Target, YPL225W from Candida: MSQPPIDGENADNLEEIEMQFAVKAVQQAETYWSLLEKVPGSKLKLTKHDDQIFEQLLEDFPEFKEKSKAEVIDENEIKSPQGKTKWREFCEKFKDIEDYNFGTLLRLKASDEYGQDTTMFAVRIQFYAIEIARNKYGLNDWICKSEQSN

Starting binder, a 71-residue minibinder: MLSSSSFGSFGDPNFIRAVMKLLRKFIKDWAEFYEKNGAPLILVFFRKEMEKIGISPKEFKRLLKRILKER

The two are predicted to dock like this:
């Protein structure tokens, strides 16, 4: 760990702080992708509260009962005033989850890999809600590598 | 050599820089919402995370001010 106190006044330190958040989000995405490669998403648990999170998602966002709404995320809907209000209220219900508000990376489509044009920045509980739904719907199963499909 | 990583660019500096831009966009998008609703909830985002990675609240507030000033 570097010694940042001397550099706290410089603009370059601010960029390095920003990078630390970005690196942590990338590390989380890499870890998650590695899990999806090893275990079908439909068999993964992401938190101790997956069922509670999923039930609340469907309650607050009934449109997610439709598999296609979990498959392709409409970023404009999330950024709308109504979307932001609903997602903020959703996130506040899970403030007791330790990492609920950490930065994370969310693929816009379940059929895409992580990439510069396929990814949005999100808070962790929003990521959990959507990826739990994707996993329960089997939308991430294609990622799992299988030698037996020969 | 196996393609064990589905995205061989996780460690790519260009991808990390792209994620930094996504973070700035996230902060800008949510800053407008928080301002209208009178709550500085953007500071609540990342609070636990900044503590875990060793970033002080003072440093984080300076980062936010710089990002929001650069419109």
């Amino acid at each position: 760990m570097s010694q940042p106190p001397i550099d706290g006044e410089n603009a370059d330190n601010l960029e390095e702080i920003e990078m630390q958040f970005a690196v942590k989000a990338v590390q989380q995405a890499e870890t998650y992708w590695s899990l999806l490669e090893k275990v079908p998403g439909s068999k993964l648990k992401l938190t101790k509260h997956d069922d509670q999170i999923f039930e609340q998602l469907l309650e607050d966002f009934p449109e997610f009962k439709e598999k296609s709404k979990a498959e392709v995320i409409d970023e404009n809907e999330i950024k709308s005033p109504q979307g932001k209000t609903k997602w903020r209220e959703f996130c506040e219900k899970f403030k007791d989850i330790e990492d609920y508000n950490f930065g994370t990376l969310l693929r816009l489509k379940a059929s895409d890999e992580y990439g510069q044009d396929t990814t949005m920045f999100a808070v962790r509980i929003q990521f959990y809600a959507i990826e739990i739904a994707r996993n329960k719907y089997g939308l991430n199963d294609w990622i799992c590598k299988s030698e037996q499909s020969n | 050599m196996l393609s064990s990583s589905s995205f061989g660019s996780f460690g790519d500096p260009n991808f990390i820089r792209a994620v930094m831009k996504l973070l700035r966009k996230f902060i800008k998008d949510w800053a407008e919402f928080y301002e209208k609703n009178g709550a500085p909830l953007i500071l609540v985002f990342f609070r636990k995370e900044m503590e875990k990675i060793g970033i002080s609240p003072k440093e984080f507030k300076r980062l936010l001010k710089r990002i929001l000033k650069e419109r």

The site is largely helical, with some strands and loops. The binder's opening loop lies near target Trp33 and Tyr114, and its first helix runs past target Val26 and Phe121 toward Lys84 and Arg88. Its second helix meets target Phe21 and Phe102, and its third meets Leu14 and Ile17.

Every structure here, and every verdict on whether binding rises, falls or holds, comes from computation rather than measurement. Each trial makes substitutions in the baseline, the best binder so far.

Q: Would the binder bind better or worse after Leu23Phe/Arg62Ala?

A: Better, the prediction says. In the first helix, Phe23 keeps leucine's contacts with target Glu18 and Phe121 and also reaches Phe21. In the third, Ala62 only grazes target Leu14, which arginine lay against. The added aromatic contact probably helps, though neither substitution is tested alone. Both enter the baseline.

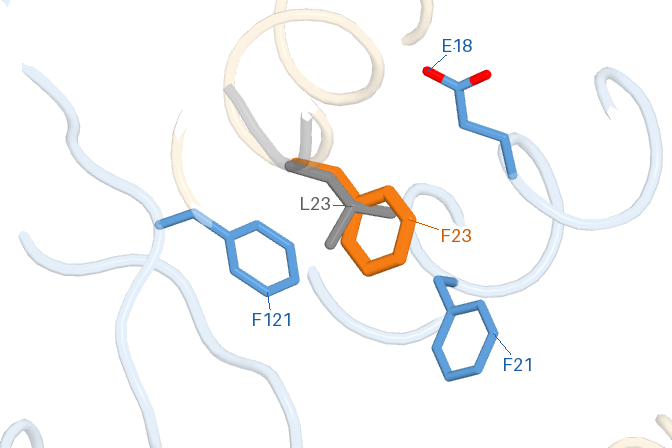
Leu23Phe beside target Glu18, Phe21 and Phe121, with the old side chain gray, the new one orange and target residues blue. Throughout, dashed lines are the polar contacts of just the one model drawn; a bond that most other predictions lack is treated as absent in the text.

Q: Does Phe23Val/Asp29Glu/Trp30Asp damage the interface?

A: Yes, predicted binding suffers. All three lie in the first helix. Val23 touches target Ala22 but loses Glu18, and Asp30 scarcely reaches target Lys84, where tryptophan rested. Glu29 preserves the salt bridge to target Lys79, so the loss of large rings is the likelier cause. The baseline stays.

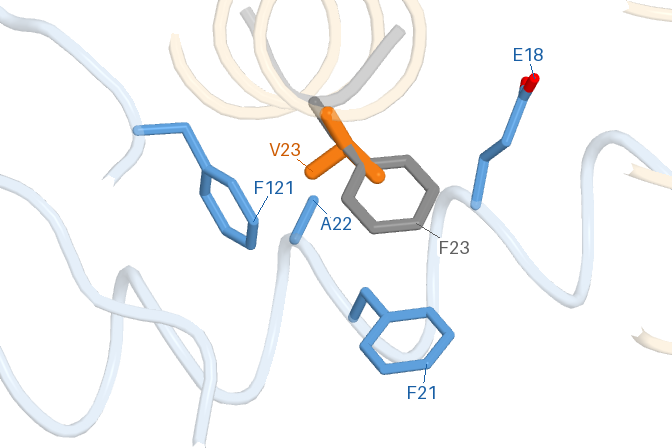
Phe23Val with target Glu18, Phe21, Ala22 and Phe121.

Q: How does Phe45Glu/Ile55Arg compare with the baseline in affinity?

A: It falls short in the prediction. In the second helix, Glu45 gives up phenylalanine's contacts with target Asn101 and Val123, including a backbone hydrogen bond. In the following loop, Arg55 hydrogen-bonds to target Gln20 but leaves Phe21. Charged groups appear to cover these greasy patches poorly.

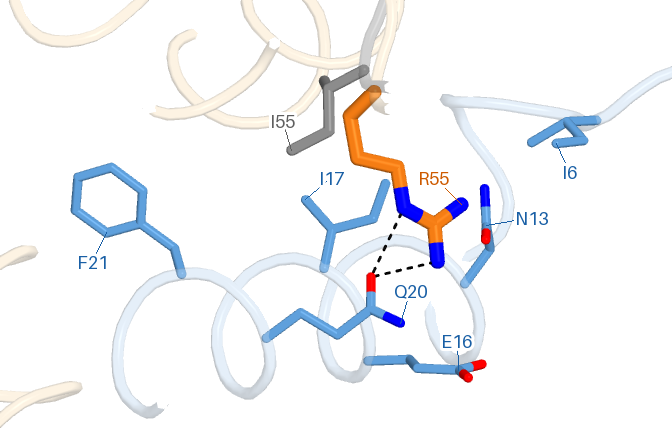
Ile55Arg near target Ile17, Gln20 and Phe21.

Q: Is Leu22Trp/Glu49Arg favourable or unfavourable for binding?

A: Strongly unfavourable, as modelled, and the binder finds no reliable placement. In the baseline, first-helix Leu22 rests on target Thr119, while second-helix Glu49 lies against target Phe21 and Phe102 and hydrogen-bonds to the Gly103 backbone. Added bulk or reversed charge could be responsible, but there are no dependable new contacts to decide it.

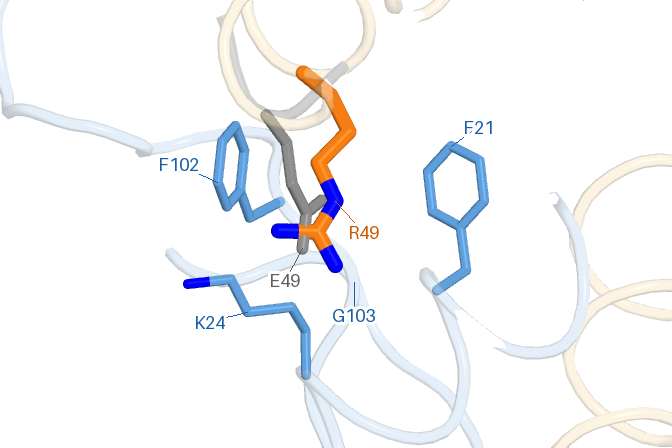
Glu49Arg with target Phe21, Lys24, Phe102 and Gly103.

Q: Is Asp29Glu/Phe33Met/Leu63Asn a gain-of-affinity change?

A: No, computed affinity drops sharply. Glu29 keeps the salt bridge to target Lys79 but loses a backbone hydrogen bond with Lys84. Further along the first helix, Met33 loses target Thr85. In the third, Asn63 loses target Glu18 and sets a polar amide against Leu14 and Ile17, plausibly a poor substitute for leucine.

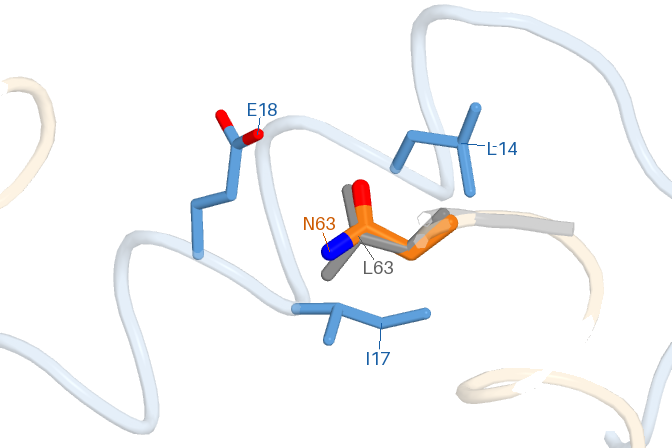
Leu63Asn against target Leu14, Ile17 and Glu18.

Q: Does Arg24Asn/Glu49Ile/Arg66Trp make a better or a worse binder?

A: A much worse one, by prediction. First-helix Asn24 reduces a salt bridge with target Glu18 to a hydrogen bond. Ile49 still touches target Phe21 and Phe102 but cannot bond to the Gly103 backbone. Third-helix Trp66 stays on target Leu14 yet loses arginine's bond to the Ala11 backbone. Nonpolar contact seems not to repay these polar losses.

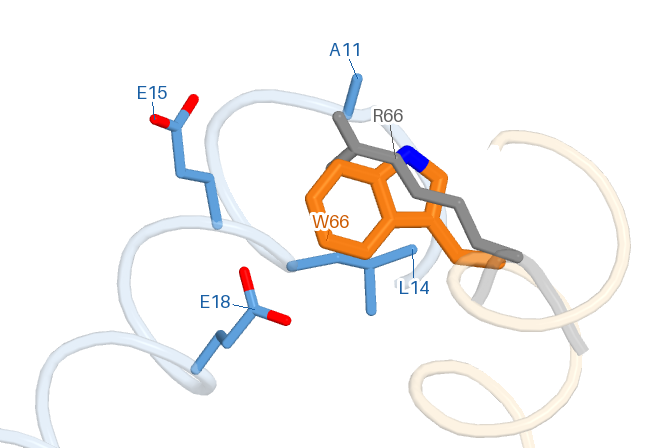
Arg66Trp near target Ala11, Leu14, Glu15 and Glu18.

Q: Would binding be better or worse after Phe7His/Phe10Asn/Phe45Tyr?

A: Worse, according to the model. In the opening loop, Phe7 has little contact for histidine to lose. Phe10, however, nestles among target Val26, Ala29, Glu30, Trp33 and Tyr114, whereas Asn10 merely brushes Glu30. Tyr45 trades target Val123 for Tyr100 and a hydrogen bond to Glu92. Vacating the Phe10 pocket is the likeliest cost.

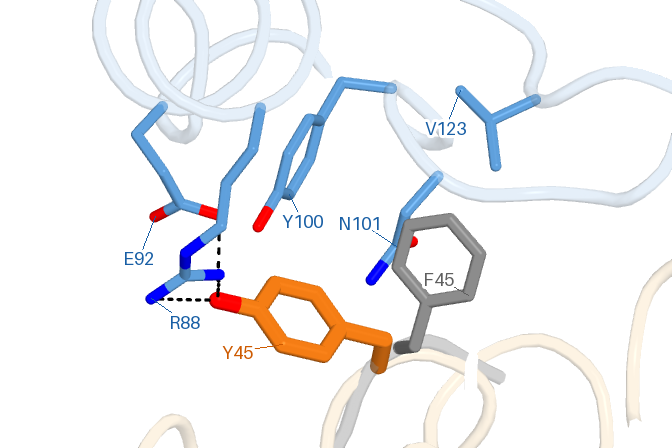
Phe45Tyr among target Glu92, Tyr100, Asn101 and Val123.

Q: Does Arg24Tyr/Phe26Leu/Arg66Glu harm the interface?

A: Yes, predicted binding suffers badly, and no trustworthy arrangement emerges. The substitutions remove the arginines that bond to target Glu18 and Ala11, along with the first-helix ring that covers target Phe121, Ala122 and Val123. Glu66 also brings negative charge toward an acidic stretch of the target. Their shares cannot be separated.

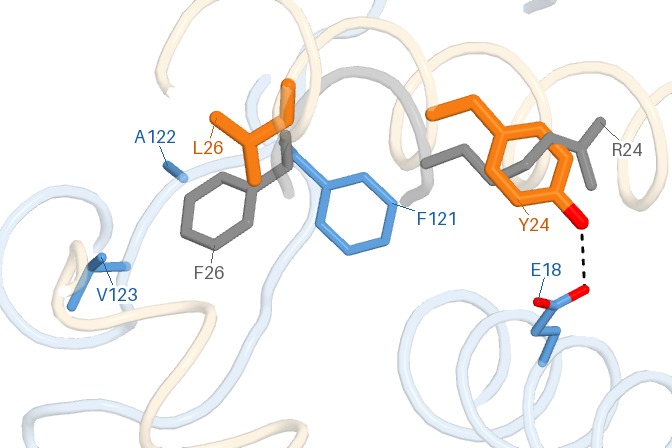
Phe26Leu and Arg24Tyr with target Glu18, Phe121, Ala122 and Val123.

Q: How does the affinity of Phe26Tyr/Glu49Arg/Leu63Phe compare with the baseline's?

A: It is predicted to fall far short. Arg49 loses the hydrogen bond to target Gly103, touches Lys24 and sits near Arg124, where like charges probably repel. Tyr26 loses target Val123 and Phe63 loses target Ile17, so larger side chains need not mean fuller contact.

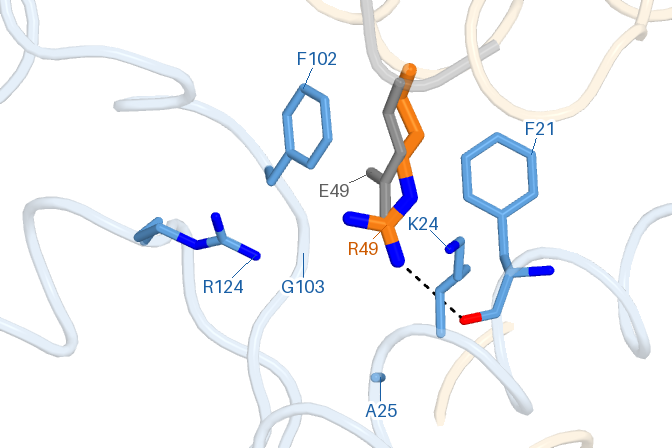
Glu49Arg among target Phe21, Lys24, Phe102, Gly103 and Arg124.

Q: Is Gly8Leu/Glu49Gln/Ile53Met favourable or unfavourable?

A: Favourable, as computed. In the opening loop, where glycine made no lasting contact, Leu8 settles against target Trp33, Glu113 and Tyr114. Gln49 keeps glutamate's contacts, including the bond to target Gly103, without the charge. Second-helix Met53 holds target Gln20 and Phe21 but releases Lys24. The new hydrophobic contact is a plausible source of the gain, and all three substitutions join the baseline.

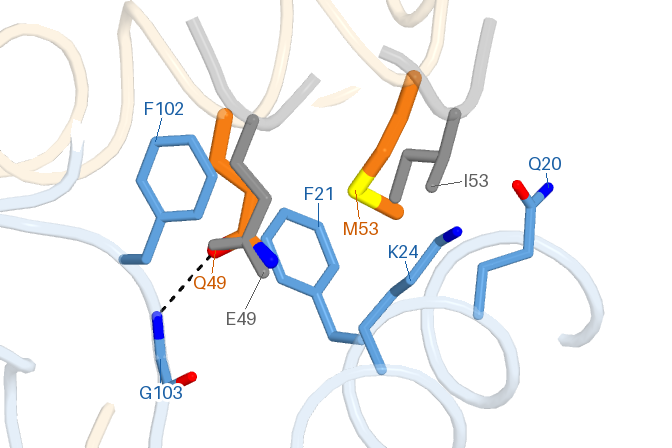
Glu49Gln and Ile53Met with target Gln20, Phe21, Lys24, Phe102 and Gly103.

Q: Does Phe10Met/Phe26Gln/Met53Arg bring a gain in affinity?

A: No, modelled affinity falls steeply, and the binder's position becomes uncertain. Phe10 no longer offers a ring to target Trp33 and Tyr114, and polar side chains replace those covering target Phe121 and Phe21. Disturbing these separate hydrophobic patches together may leave too little to hold the binder.

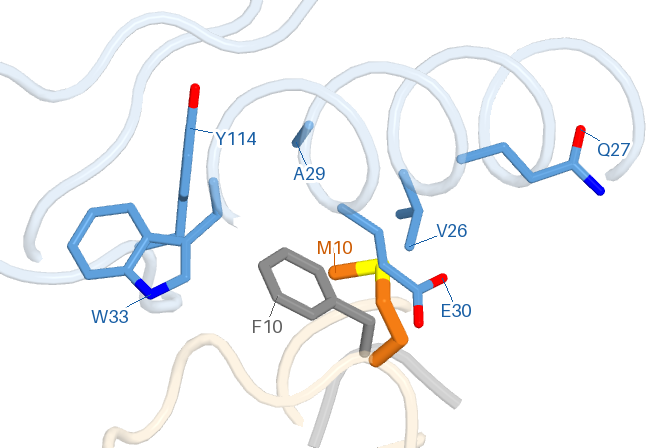
Phe10Met near target Val26, Trp33 and Tyr114, with the variant laid onto the earlier design's pose.

Q: Does Phe10Ala/Phe33Trp/Phe46Tyr yield a better or a worse binder?

A: A worse binder is predicted. Ala10 is left with only a backbone hydrogen bond to target Glu30. Trp33 on the binder keeps phenylalanine's contacts and adds a hydrogen bond to target Thr85, while second-helix Tyr46 exchanges target Phe121 for Gly103. The extra bonds apparently cannot replace the lost aromatic contacts.

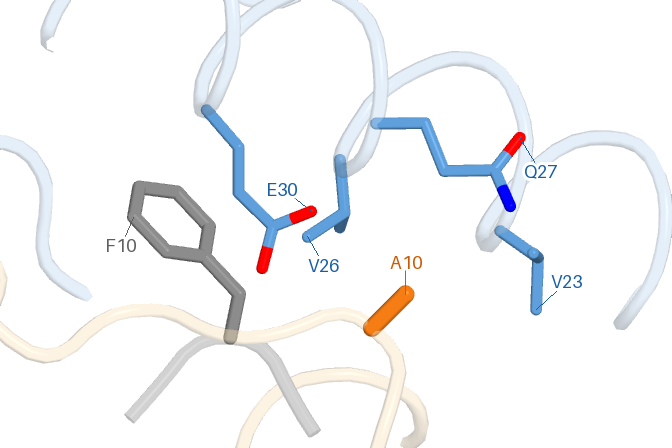
Phe10Ala near target Val26 and Glu30, with the old binder laid onto the new pose.

Q: Would the binder bind better or worse after Leu22Tyr/Phe45Met/Glu59Arg?

A: Neither; it is expected to be similar. Tyr22 stays on target Thr119 and hydrogen-bonds to the Gln116 backbone. Third-helix Arg59 stays on target Ile17 and bonds to the Asn13 backbone. Met45 keeps its backbone bond to target Asn101 but loses Val123, and binder Val19 loses target Phe121. Gains and losses may cancel, and the baseline is unchanged.

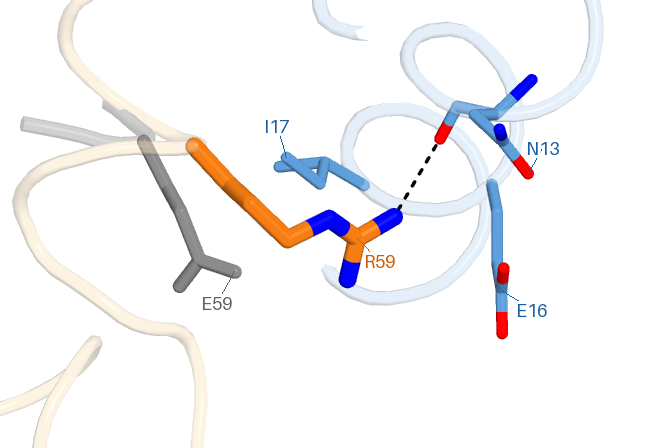
Glu59Arg beside target Asn13, Glu16 and Ile17.

Q: Does Trp30Glu/Lys48Asp damage the interface?

A: Yes, binding likely suffers in this prediction. Glu30 forms a salt bridge with target Lys84 in place of tryptophan's broad contact. Second-helix Asp48 loses lysine's hydrogen bond to the target Lys95 backbone and only skims Asn101 and Phe102. An exposed salt bridge competes with water and may be worth less than what is lost.

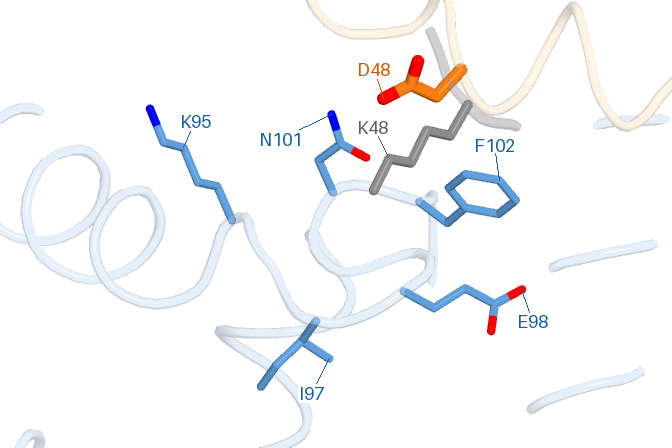
Lys48Asp near target Lys95, Glu98, Asn101 and Phe102.

Q: How does Phe7Trp/Phe15Ala/Gln49Ala compare with the baseline?

A: Its computed affinity is far lower. Trp7 gains contacts with target Leu105, Tyr114, Gly115, Gln116 and Thr119, but first-helix Ala15 abandons target Val26 and Gly115, and binder Phe10 slips off Val26, Ala29 and Glu30. Ala49 loses target Phe21 and the Gly103 bond. The loop seems to rearrange at the expense of established contacts.

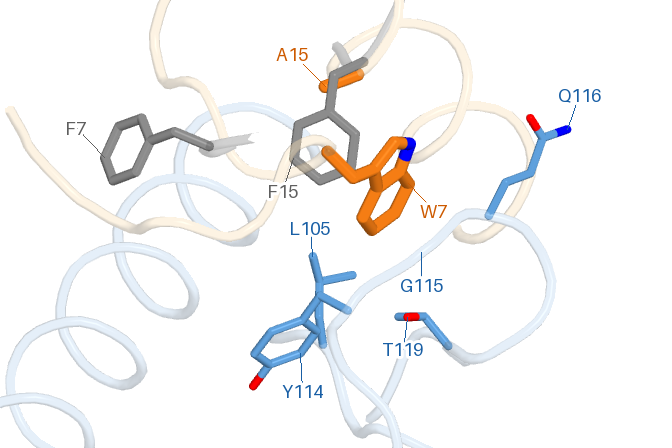
Phe7Trp and Phe15Ala near target Leu105, Tyr114 and Gly115, with the old binder laid onto the new pose.

Q: Is Ser3Pro/Phe7Leu favourable or unfavourable?

A: Neither; the prediction looks neutral. Neither serine nor proline at position 3 engages the target. Phe7 has no persistent contact in this baseline, and Leu7 only brushes target Glu113, Tyr114 and Gly115. These loop positions seem to contribute little, and the substitutions are not kept.

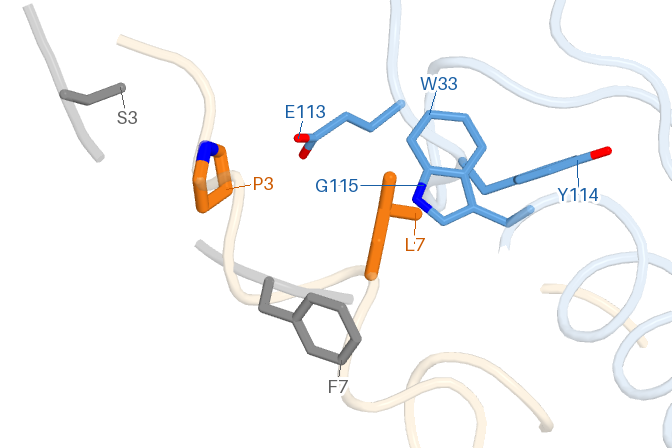
Phe7Leu and Ser3Pro with target Glu113, Tyr114 and Gly115, the old binder laid onto the new pose.

Q: Is Ala18Gly/Leu22Glu/Phe26Tyr a gain-of-affinity change?

A: No, it reduces predicted affinity. First-helix Gly18 loses target Gln116, and glycine generally weakens a helix. Glu22 moves from target Thr119 to Phe121 and approaches the like-charged Glu75. Tyr26 keeps phenylalanine's contacts here and adds target Gly103, so the other two substitutions are likelier causes.

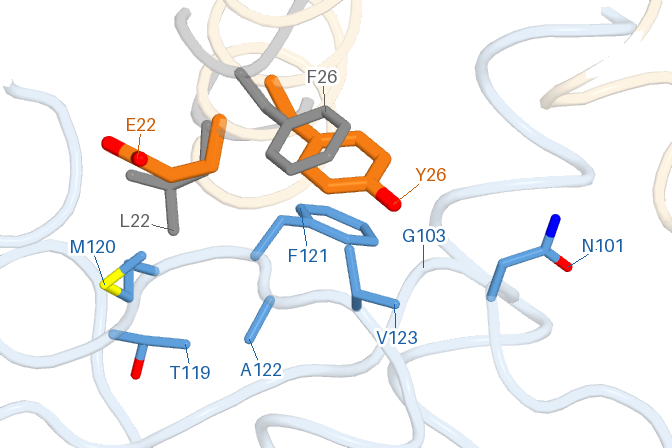
Phe26Tyr and Leu22Glu with target Gly103, Thr119, Phe121 and Val123.

Q: Does Ser5Tyr/Leu22Ile/Gln49Ile make a better or a worse binder?

A: A far worse one, as modelled. Position 5, in the opening loop, stays clear of the target, and Ile22 adds target Met120 and Phe121. Ile49 touches target Asn101 but loses the Gly103 hydrogen bond, while binder Val44, Lys48 and Lys52 lose their links to target Asn101, Lys95 and Phe102, respectively. That suggests a loosened second helix.

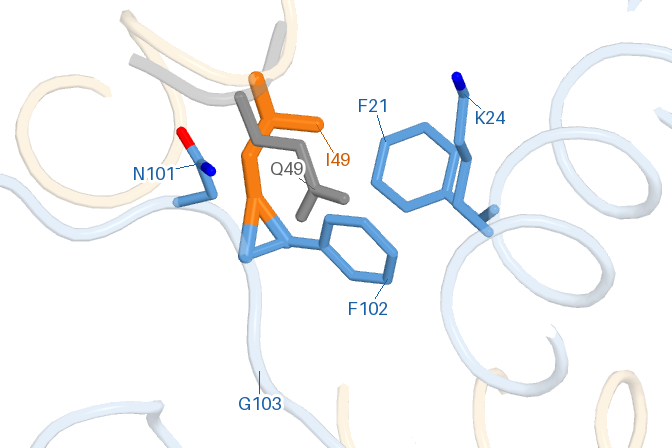
Gln49Ile with target Phe21, Asn101, Phe102 and Gly103.

The best design overall carries Gly8Leu/Leu23Phe/Glu49Gln/Ile53Met/Arg62Ala. It is predicted to bind far better than the starting binder, with a confidently modelled interface.

Final binder: MLSSSSFLSFGDPNFIRAVMKLFRKFIKDWAEFYEKNGAPLILVFFRKQMEKMGISPKEFKALLKRILKER

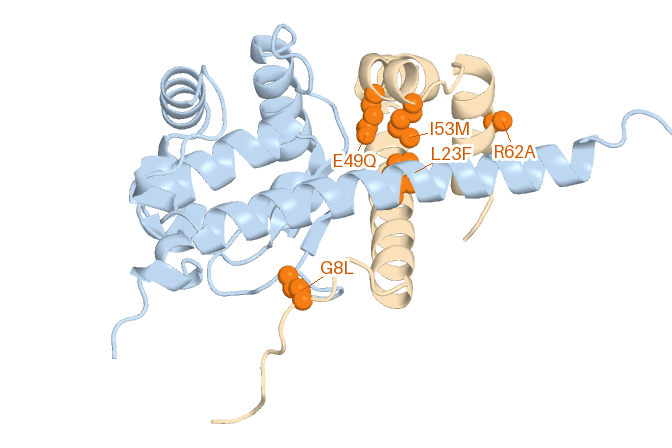
The final complex, with the target pale blue, the binder pale orange and side chains that differ from the start as orange spheres.

The predictions favour broad hydrophobic coverage, though substitutions always come in groups, so each preference is an inference. Binder Leu8 and Phe10 suit the patch around target Trp33 and Tyr114, with Phe15 on Val26. Binder Phe23, Phe26 and Phe46 cover target Phe121, with Phe23 and Phe46 also reaching Phe21. Binder Trp30 and Phe33 lie against target Lys84, and Leu63 suits target Leu14 and Ile17.

Among polar contacts, binder position 49 appears to need a side chain that hydrogen-bonds to the target Gly103 backbone. Glutamine and glutamate do, while every variant with arginine, isoleucine or alanine there fares far worse. The predictions also favour keeping binder Arg24, Lys48 and Arg66 for target Glu18, Lys95 and Ala11, respectively. Binder positions 3 and 7 look more tolerant.

They disfavour shrinking the aromatic anchors, putting charged or polar groups on hydrophobic patches, and placing like charges near target Glu75 or Arg124.